# Reshaping a nanobody against bacterial McrC

A histidine sits on a helix near the C-terminus of the bacterial protein McrC, offering a ring for a binder to lean against. Around it lie polar and small nonpolar side chains, bordered by loops. Here we follow changes to a nanobody modelled on this site. Every structure and binding outcome below is a computational prediction, not a measurement.

Target sequence: MTTEEGDLTLSSFIDDMRMHKLFEKFILEFYKKEYPQIKVHSPRIDWALDDSNAIMLPVMQSDITLTKGNQTLIIDAKYYSRILQGYRSHSSLRSGHLYQIFTYVKNKSLEFKETQQQVSGMLLYAKTTEELQPDIVYGMSGNKIGIKSLDLNQEFPYIVNQLHTIVAEHFPLY

Starting nanobody: DVQLQESGGGLVQAGGSLRLSCAASGSVSSFPAMGWWRQAPGKEREFVARIINNGKIDLADSVKGRFTISIDSAENTLALQMNRLKPEDTAVYYCFAFQGRDYWGQGTQVTVSS

This is the structural model for those sequences.
């Protein structure tokens, strides 16, 4: 921040690109700190190749992965700017986000095929002022893919309770 | 810090009913999850019931159809209604609340005589 008076950009507004990274990092570091008995990391995900040919394949890396017992949850965190132009995407789900989380979940699930690990995915959006906020769970080829919003327009204890609720819901014997 | 206090335990004949309550130092409706576990003599603690703050309820198979879990917002308590009690339900019943970690009550004894 270059100035504090009249224009309090440090307390209310952050550059859009930095807000996306802060959102990811906040969620990852929150779970790492609060859940020492859950494996919380941001791993690379291997392509499930039949022929072991990885030439020119891009790296896949999850934002947040939670594992406890036979349950794994891959969370892909998405932040949108609400600057004056408002909403860039209408009310529809973005195909690129769905392709990404589905690809991550499917490849990770195949890695665990012999261990009977259950892999789920979640697109976790920062809640916007849009009228429609998705809260849906799909079954896709044997895996659950959830679409959820995190309401950041709340006092901090309520924000963190939403993150706790994700754990309670996905790890029911916690 | 979260404090939990169970009440409503006691001695009851088989086929009878009991209602357990759990008071919390904070609002019971604000916890991500609350519930009940029980421990019979010589056995490990086992899950009974829980309620998530999104309304989802989980019950152990052994108590489905007999036990009901609910939140009483007016009294700020978590309740467990136990009907058609069996001697196998004899245990110490523990209230728990989840908020990042587990918080436990002291337990209340339920004894079901034949």
């Amino acid at each position: 921040m270059t100035t504090e008076e009249g224009d309090l950009t440090l307390s209310s507004f952050i550059d859009d690109m930095r807000m996306h990274k802060l959102f990811e990092k906040f969620i990852l570091e929150f779970y790492k700190k609060e859940y020492p008995q859950i494996k919380v990391h941001s791993p690379r995900i291997d392509w499930a190749l039949d022929d072991s040919n990885a030439i020119m394949l891009p790296v896949m890396q999850s934002d947040i992965t939670l594992t406890k017992g036979n349950q794994t949850l891959i969370i892909d965190a998405k932040y949108y700017s609400r600057i004056l132009q408002g909403y860039r995407s209408h009310s529809s789900l973005r195909s690129g986000h769905l392709y990404q989380i589905f690809t991550y979940v499917k490849n990770k699930s195949l890695e665990f095929k012999e261990t009977q690990q259950q892999v789920s995915g979640m697109l976790l959006y920062a809640k916007t002022t849009e009228e429609l906020q998705p809260d849906i769970v799909y079954g896709m080829s044997g895996n659950k893919i959830g679409i959820k919003s995190l309401d950041l327009n709340q006092e901090f204890p309520y924000i963190v309770n939403q993150l706790h609720t994700i754990v309670a819901e996905h790890f029911p014997l916690y | 810090d979260v404090q939990l206090q169970e009440s409503g335990g006691g001695l009851v004949q088989a086929g009878g009913s009991l209602r357990l309550s759990c008071a919390a130092s904070g609002s019971v409706s604000s916890f991500p999850a609350m519930g009940w576990w029980r421990q019979a003599p010589g056995k490990e603690r086992e899950f009974v019931a829980r309620i998530i703050n999104n309304g989802k309820i989980d019950l152990a198979d052994s108590v489905k159809g007999r036990f009901t879990i609910s939140i009483d917002s007016a009294e700020n308590t978590l309740a467990l209604q136990m009907n058609r009690l069996k001697p196998e339900d004899t245990a110490v019943y523990y209230c728990f609340a989840f908020q990042g970690r587990d918080y436990w009550g002291q337990g209340t004894q339920v004894t079901v005589s034949s």

Numbering runs sequentially along each chain rather than following an antibody scheme. The nanobody's CDR loops meet the target helix at Asn161, His164, Thr165, Ala168 and Glu169, and also reach Tyr35 in a target loop. Each mutant is built on, and compared with, the best design so far, called the reference. Changed residues always belong to the nanobody.

## Ser30→Ile/Pro32→Gly/Gly100→Arg

In CDR1, the backbone of Ser30 hydrogen-bonds to the target's Asn161, and Pro32 rests against Asn161 and His164. Gly100, in CDR3, grazes the target's Glu34, Tyr35 and His164.

The predicted binding outlook is strongly negative, and no reliable bound structure emerges. Trading proline for glycine may loosen CDR1, while arginine may crowd CDR3.

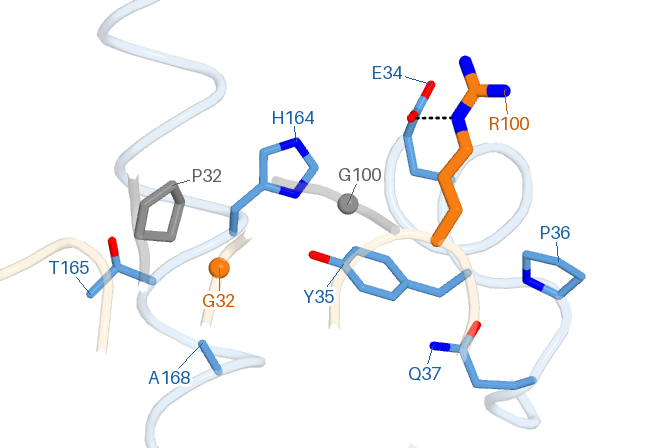
Gly100→Arg and Pro32→Gly near target Glu34, Tyr35 and His164, with old side chains gray, new ones orange and target residues blue. Each close-up shows one of several predicted models, with close polar atoms joined by dashes; a bond that most other predictions lack is treated as absent in the text.

## Pro32→Asp/Asp102→Tyr

Pro32 lays its ring against the target helix, whereas Asp102 in CDR3 makes no lasting contact.

This mutant is predicted to perform far worse than the reference, and its placement is uncertain. Aspartate is costly to pull out of water, so it may be a poor substitute for a nonpolar ring.

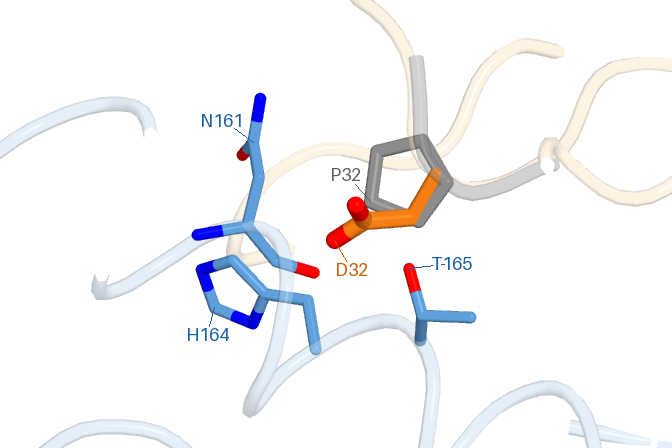
Pro32→Asp, laid onto the reference pose, beside target Asn161, His164 and Thr165.

## Pro32→Val/Phe98→Met/Gln99→Asn

Alongside Pro32, two CDR3 residues meet the helix. Phe98 lies against the target's Tyr35, His164 and Ala168, and Gln99 hydrogen-bonds to Asn161.

Our screen predicts weaker binding. Val32 keeps proline's contacts and adds Thr165, but Met98 retains only Tyr35, and the shorter Asn99 loses the hydrogen bond. Gains in CDR2, including a hydrogen bond from Asn54 to target Glu169, apparently cannot offset the looser grip of CDR3.

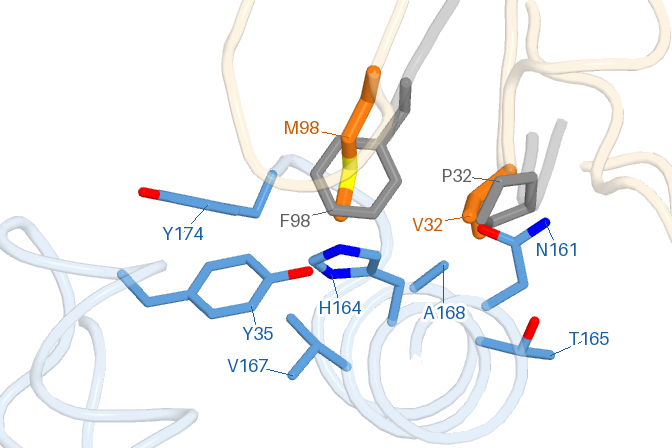
Pro32→Val and Phe98→Met among target Tyr35, Asn161, His164, Thr165 and Ala168.

## Arg50→Thr/Phe98→Tyr/Gly100→Asp

Arg50, in CDR2, hydrogen-bonds to the backbone of target Ala168. Phe98 touches that same alanine, and Gly100 skims Glu34.

Relative to the reference, this mutant probably binds far worse, with no dependable docking. Threonine is likely too short for arginine's hydrogen bond, tyrosine brings a hydroxyl that needs a partner, and Asp100 could repel Glu34.

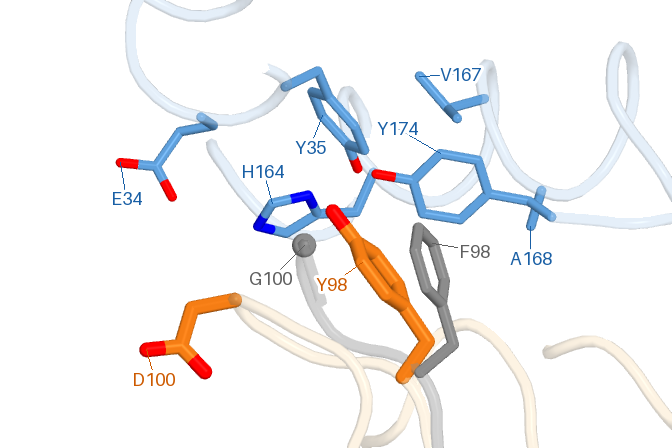
Phe98→Tyr and Gly100→Asp, laid onto the reference pose, near target Glu34, Tyr35, His164 and Ala168.

## Asn53→Asp/Asn54→Lys/Phe98→Asn

In CDR2, Asn53 touches and hydrogen-bonds to target Thr165, while Asn54 brushes Glu169. Phe98 spans Tyr35 and the helix.

The computed outlook is very poor, and the model cannot settle on a complex. Aspartate cannot donate a side-chain hydrogen bond as asparagine does, and Asn98 gives up a broad nonpolar face. Either could contribute.

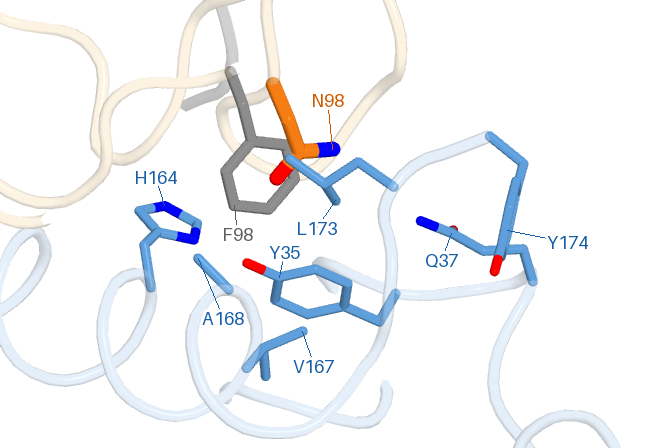
Phe98→Asn near target Tyr35, His164, Val167 and Ala168.

## Arg50→Lys/Ile52→Val

Arg50 reaches the backbone of target Ala168, and nearby Ile52 leans on Glu169.

This mutant performs better than the reference in prediction, so both changes carry forward. Lys50 hydrogen-bonds to the backbones of Ala168 and Phe171 and lies against Leu173. Val52 keeps the Glu169 contact. Elsewhere, Asn54 now hydrogen-bonds to Glu169, and framework Trp104 meets target Tyr174.

Carbonyl oxygens at the end of a helix lack their usual partners, and lysine's compact positive tip may suit them well. The smaller valine could also help the loop settle.

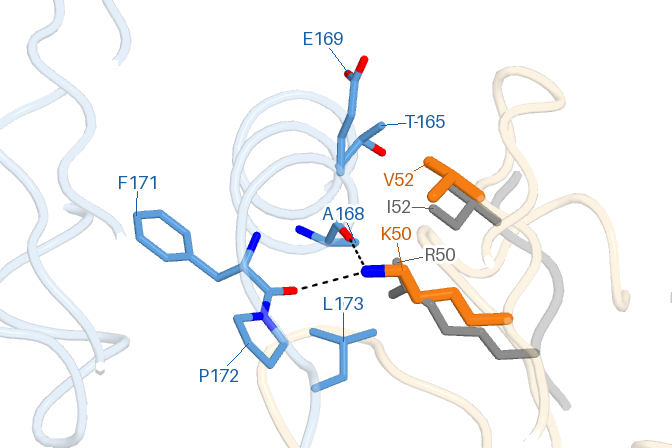
Arg50→Lys and Ile52→Val beside target Ala168, Glu169, Phe171 and Leu173.

## Ala33→Gly/Phe96→Trp/Asp102→Gly

In the new reference, Ala33 of CDR1 lightly touches target Ala168 and Leu173. Phe96 of CDR3 presses on Leu173, and Asp102 grazes Tyr174.

These changes are predicted to weaken binding. Trp96 still meets Leu173, but Gly33 loses it, Gly102 has no steady partner, and Trp104 leaves Tyr174. The larger ring may displace the target's tail, and the glycines may slacken their loops.

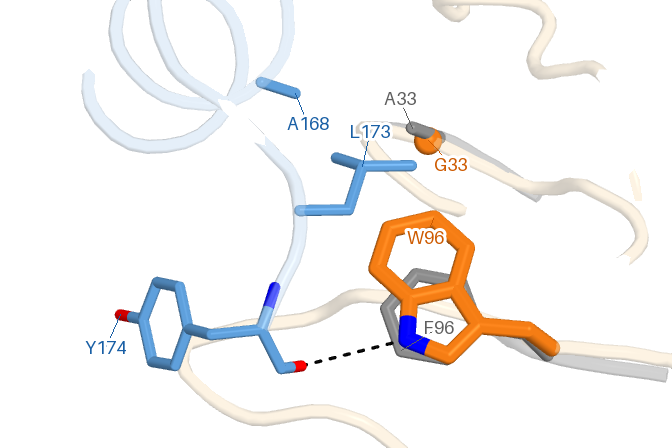
Phe96→Trp and Ala33→Gly near target Ala168, Leu173 and Tyr174.

## Asn53→Ser/Asn54→Tyr/Asp102→Gly

Asn53 and Asn54 hydrogen-bond to target Thr165 and Glu169 respectively, while Asp102 sits at the edge of the site.

Compared with the reference, this mutant probably binds much less well. Both hydrogen bonds vanish, and Tyr54 only brushes target Tyr158 and Gln162. Even the unchanged Lys50 loses Phe171 and Leu173. This suggests that CDR2 shifts as a whole, perhaps to accommodate the tyrosine.

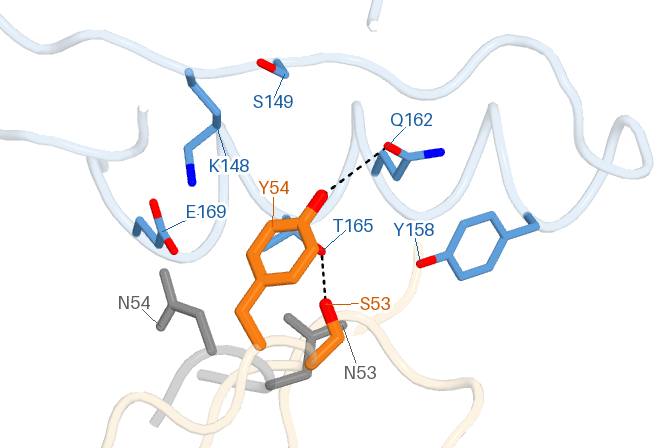
Asn54→Tyr and Asn53→Ser near target Tyr158, Gln162, Thr165 and Glu169.

## Phe96→Val/Gly100→Arg

Phe96 covers target Leu173, and Gly100 passes close to Glu34, Tyr35 and His164.

The modelled outlook is sharply negative. Arg100 does form a salt bridge with Glu34 and a backbone hydrogen bond to Gln37, and Asp102 engages the target's tail. However, Val96 loses Leu173, Ser30 loses Asn161, and Pro32 loses Asn161 and Thr165. The attractive new charge pair seems to come at the cost of CDR1's seat on the helix.

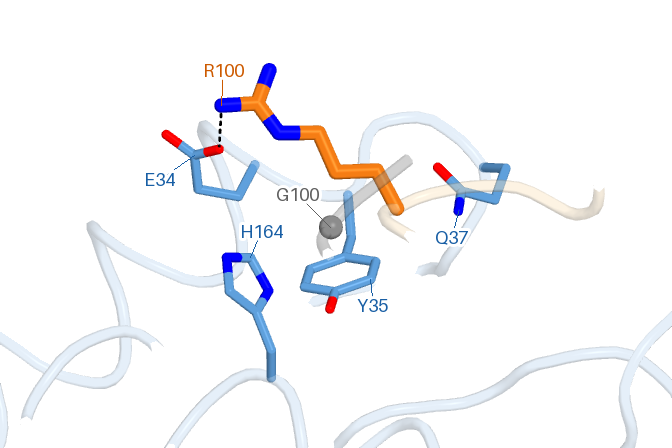
Gly100→Arg beside target Glu34, Tyr35, Gln37 and His164.

## Ala33→Leu/Phe98→Val/Gly100→Tyr

Ala33 and Gly100 touch the target only faintly. Phe98 contacts its Tyr35, His164, Ala168 and Leu173.

Against the target, this mutant is expected to fare far worse than the reference, and no convincing pose appears. The changes plausibly add bulk where space is tight while removing it where a ring fills the surface.

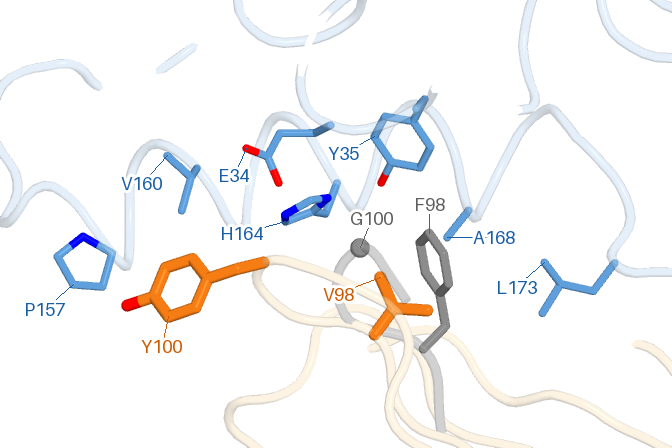
Phe98→Val and Gly100→Tyr near target Glu34, Tyr35, His164, Ala168 and Leu173.

## Pro32→Met/Asn54→Leu

Pro32 nestles against target Asn161, His164 and Thr165, and Asn54 hydrogen-bonds to Glu169.

The screen predicts a steep drop in binding and leaves the complex unresolved. Leucine resembles asparagine in size but cannot hydrogen-bond to a carboxylate, and flexible methionine probably lacks proline's compact fit.

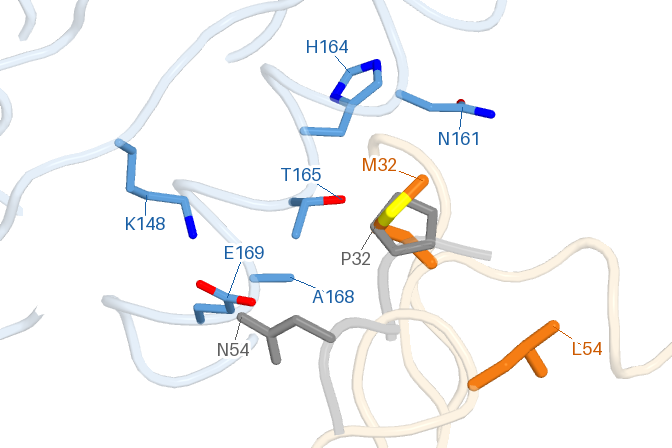
Pro32→Met and Asn54→Leu near target Asn161, His164, Thr165 and Glu169.

## Asn53→Ala/Asn54→Ile/Gly100→His

The two asparagines link CDR2 to target Thr165 and Glu169, while Gly100 lies near Tyr35 and His164.

Next to the reference, this mutant probably binds far more weakly, and its orientation is undetermined. Neither Ala53 nor Ile54 can supply a side-chain hydrogen bond, and His100 may disturb a loop shaped around glycine.

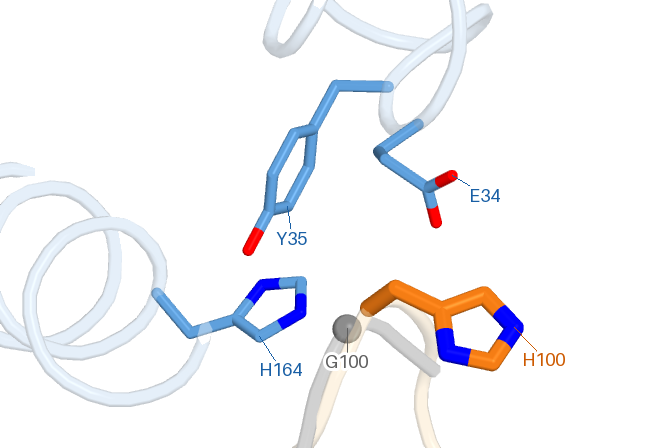
Gly100→His beside target Glu34, Tyr35 and His164.

## Ser30→Pro/Ala33→Gly

Ser30 binds target Asn161 through its backbone, and Ala33 just reaches Ala168 and Leu173.

The predicted outlook is negative. Yet Pro30 keeps the hydrogen bond, Gly33 keeps the faint contacts, and Val52 gains a contact with Ala168. The contacts do not explain the loss, though altered CDR1 flexibility is one possibility.

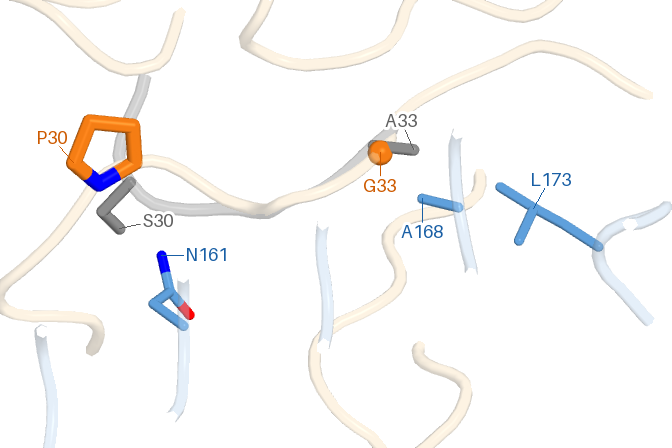
Ser30→Pro and Ala33→Gly near target Asn161, Ala168 and Leu173.

## Pro32→Ala/Phe96→Met/Phe98→Leu

All three original residues are rings: Pro32 on the target helix, Phe96 on Leu173, and Phe98 stretching from Tyr35 to Leu173.

In the model, this mutant performs far below the reference. Ala32 keeps His164 and makes a backbone hydrogen bond to Asn161, and Met96 keeps Leu173. Leu98, though, holds only Ala168, and Gln99 loses its bond to Asn161. Leucine appears too small to bridge what phenylalanine does.

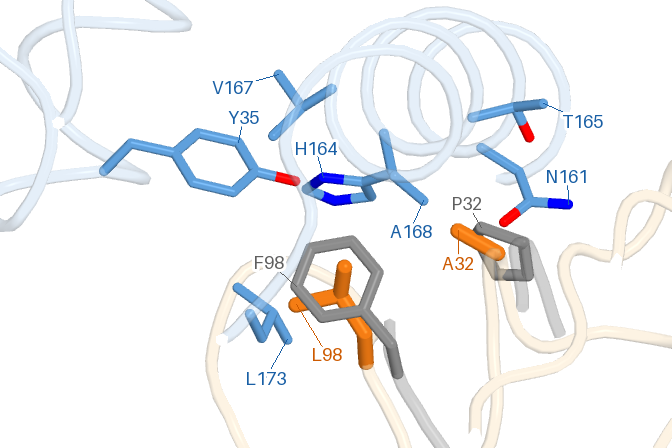
Phe98→Leu and Pro32→Ala among target Tyr35, Asn161, His164, Ala168 and Leu173.

## Asn53→Ser/Phe96→Leu/Asp102→Pro

Asn53 hydrogen-bonds to target Thr165, Phe96 rests on Leu173, and Asp102 is in marginal contact with Tyr174.

Our screen predicts stronger binding, and this mutant becomes the reference. Ser53 keeps the hydrogen bond, Leu96 keeps Leu173, and Pro102 brushes that leucine. Ala33 now sits firmly against it too, although the nanobody's Lys56 loses a hydrogen bond to the backbone of Glu169.

Leu96 may allow a closer fit, and proline may stiffen CDR3, but no change can be credited alone. Ser53 also appears in the poorly scoring Tyr54/Gly102 mutant, so its neighbours seem to matter.

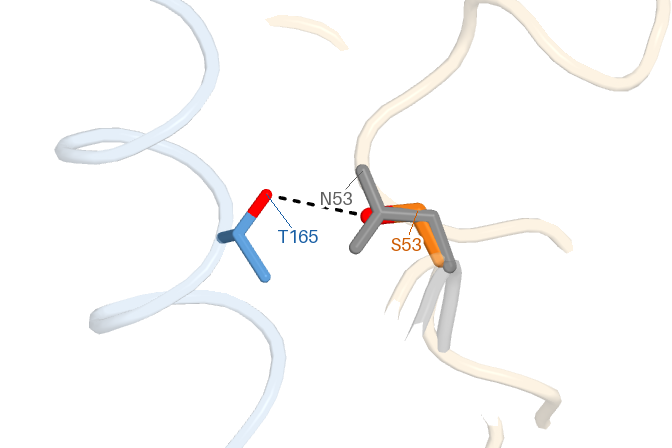
Asn53→Ser beside target Thr165.

## Pro32→Val/Ser53→Arg/Gly100→Val

Pro32 and Ser53 both meet target Thr165, and Gly100 skirts Glu34, Tyr35, Gln37 and His164.

Relative to the reference, binding is probably far worse, and no trustworthy complex forms. Valine at 32 can make proline's contacts, as seen earlier, so suspicion leans toward the long Arg53 and the branched Val100.

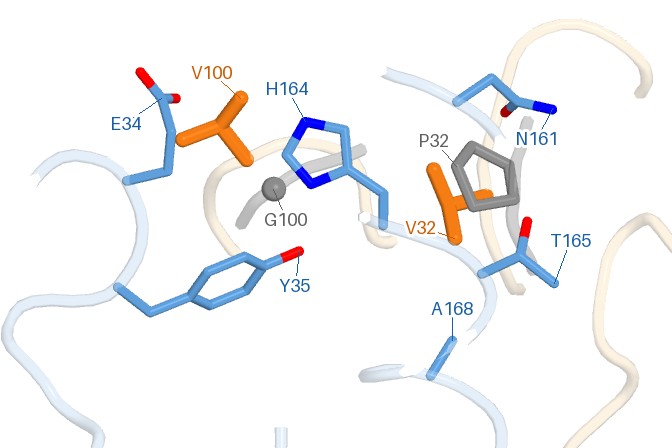
Pro32→Val and Gly100→Val near target Glu34, Tyr35, Asn161, His164 and Thr165.

## Ser30→Leu/Lys50→Phe/Phe98→Gln

Ser30 holds target Asn161, Lys50 binds the backbones of Ala168 and Phe171, and Phe98 covers Tyr35, Ala168 and Leu173.

The computed outlook is strongly unfavorable, with no well-defined binding mode. The chemistry looks inverted: a nonpolar ring replaces a hydrogen-bond donor, and a polar amide replaces the ring on a nonpolar patch.

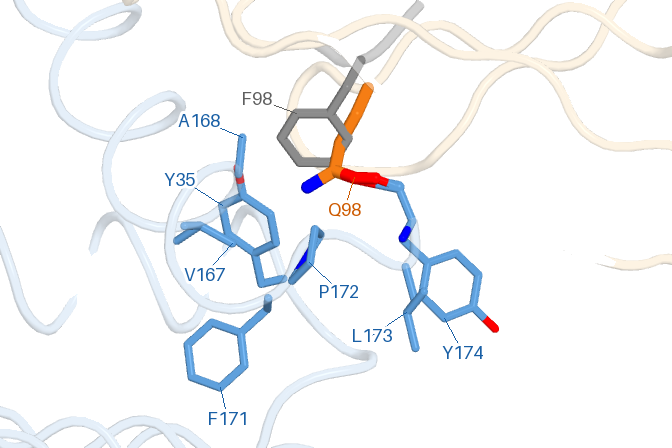
Phe98→Gln near target Tyr35, Ala168, Leu173 and Tyr174.

## The resulting design

The best design carries Arg50→Lys/Ile52→Val/Asn53→Ser/Phe96→Leu/Asp102→Pro. It is predicted to bind far better than the starting nanobody, with moderate confidence in the modelled interface.

Final nanobody: DVQLQESGGGLVQAGGSLRLSCAASGSVSSFPAMGWWRQAPGKEREFVAKIVSNGKIDLADSVKGRFTISIDSAENTLALQMNRLKPEDTAVYYCLAFQGRPYWGQGTQVTVSS

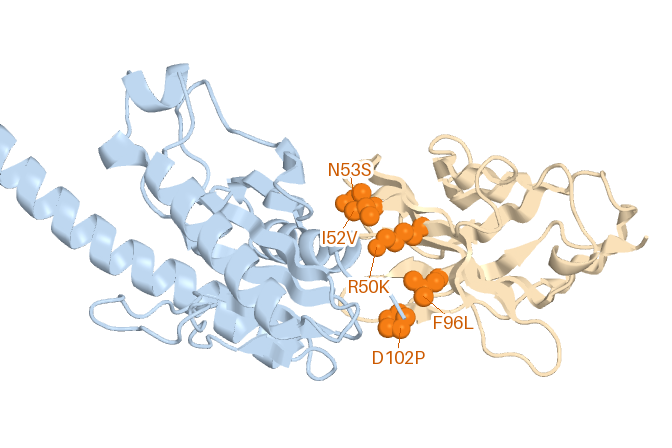
The final complex, with the target pale blue, the nanobody pale orange and side chains that differ from the start as orange spheres.

## What McrC wants from a binder

The predictions favor nonpolar cover for the target's Tyr35, Ala168 and Leu173. Phe98 bridges this patch, while Ala33, Leu96 and framework Trp37 gather around Leu173, and Trp37 and Trp104 meet Tyr174. A compact, rigid Pro32 suits the helix at His164.

Around that core, they favor well-placed hydrogen bonds: Lys50 to the backbone at the helix end, a small polar residue at 53 to Thr165, Asn54 to Glu169, and Gln99 and the Ser30 backbone to Asn161. Val52 and Lys56 flank Glu169, and proline is accommodated at 102.

The predictions discourage replacing Pro32, Phe98 or Asn54, giving Gly100 a side chain, or changing Ala33. Every mutant that does so falls behind, although each carries other changes too. Overall, they favor modest, close-fitting side chains that preserve the hold on the helix over bulky ones that reach for new partners.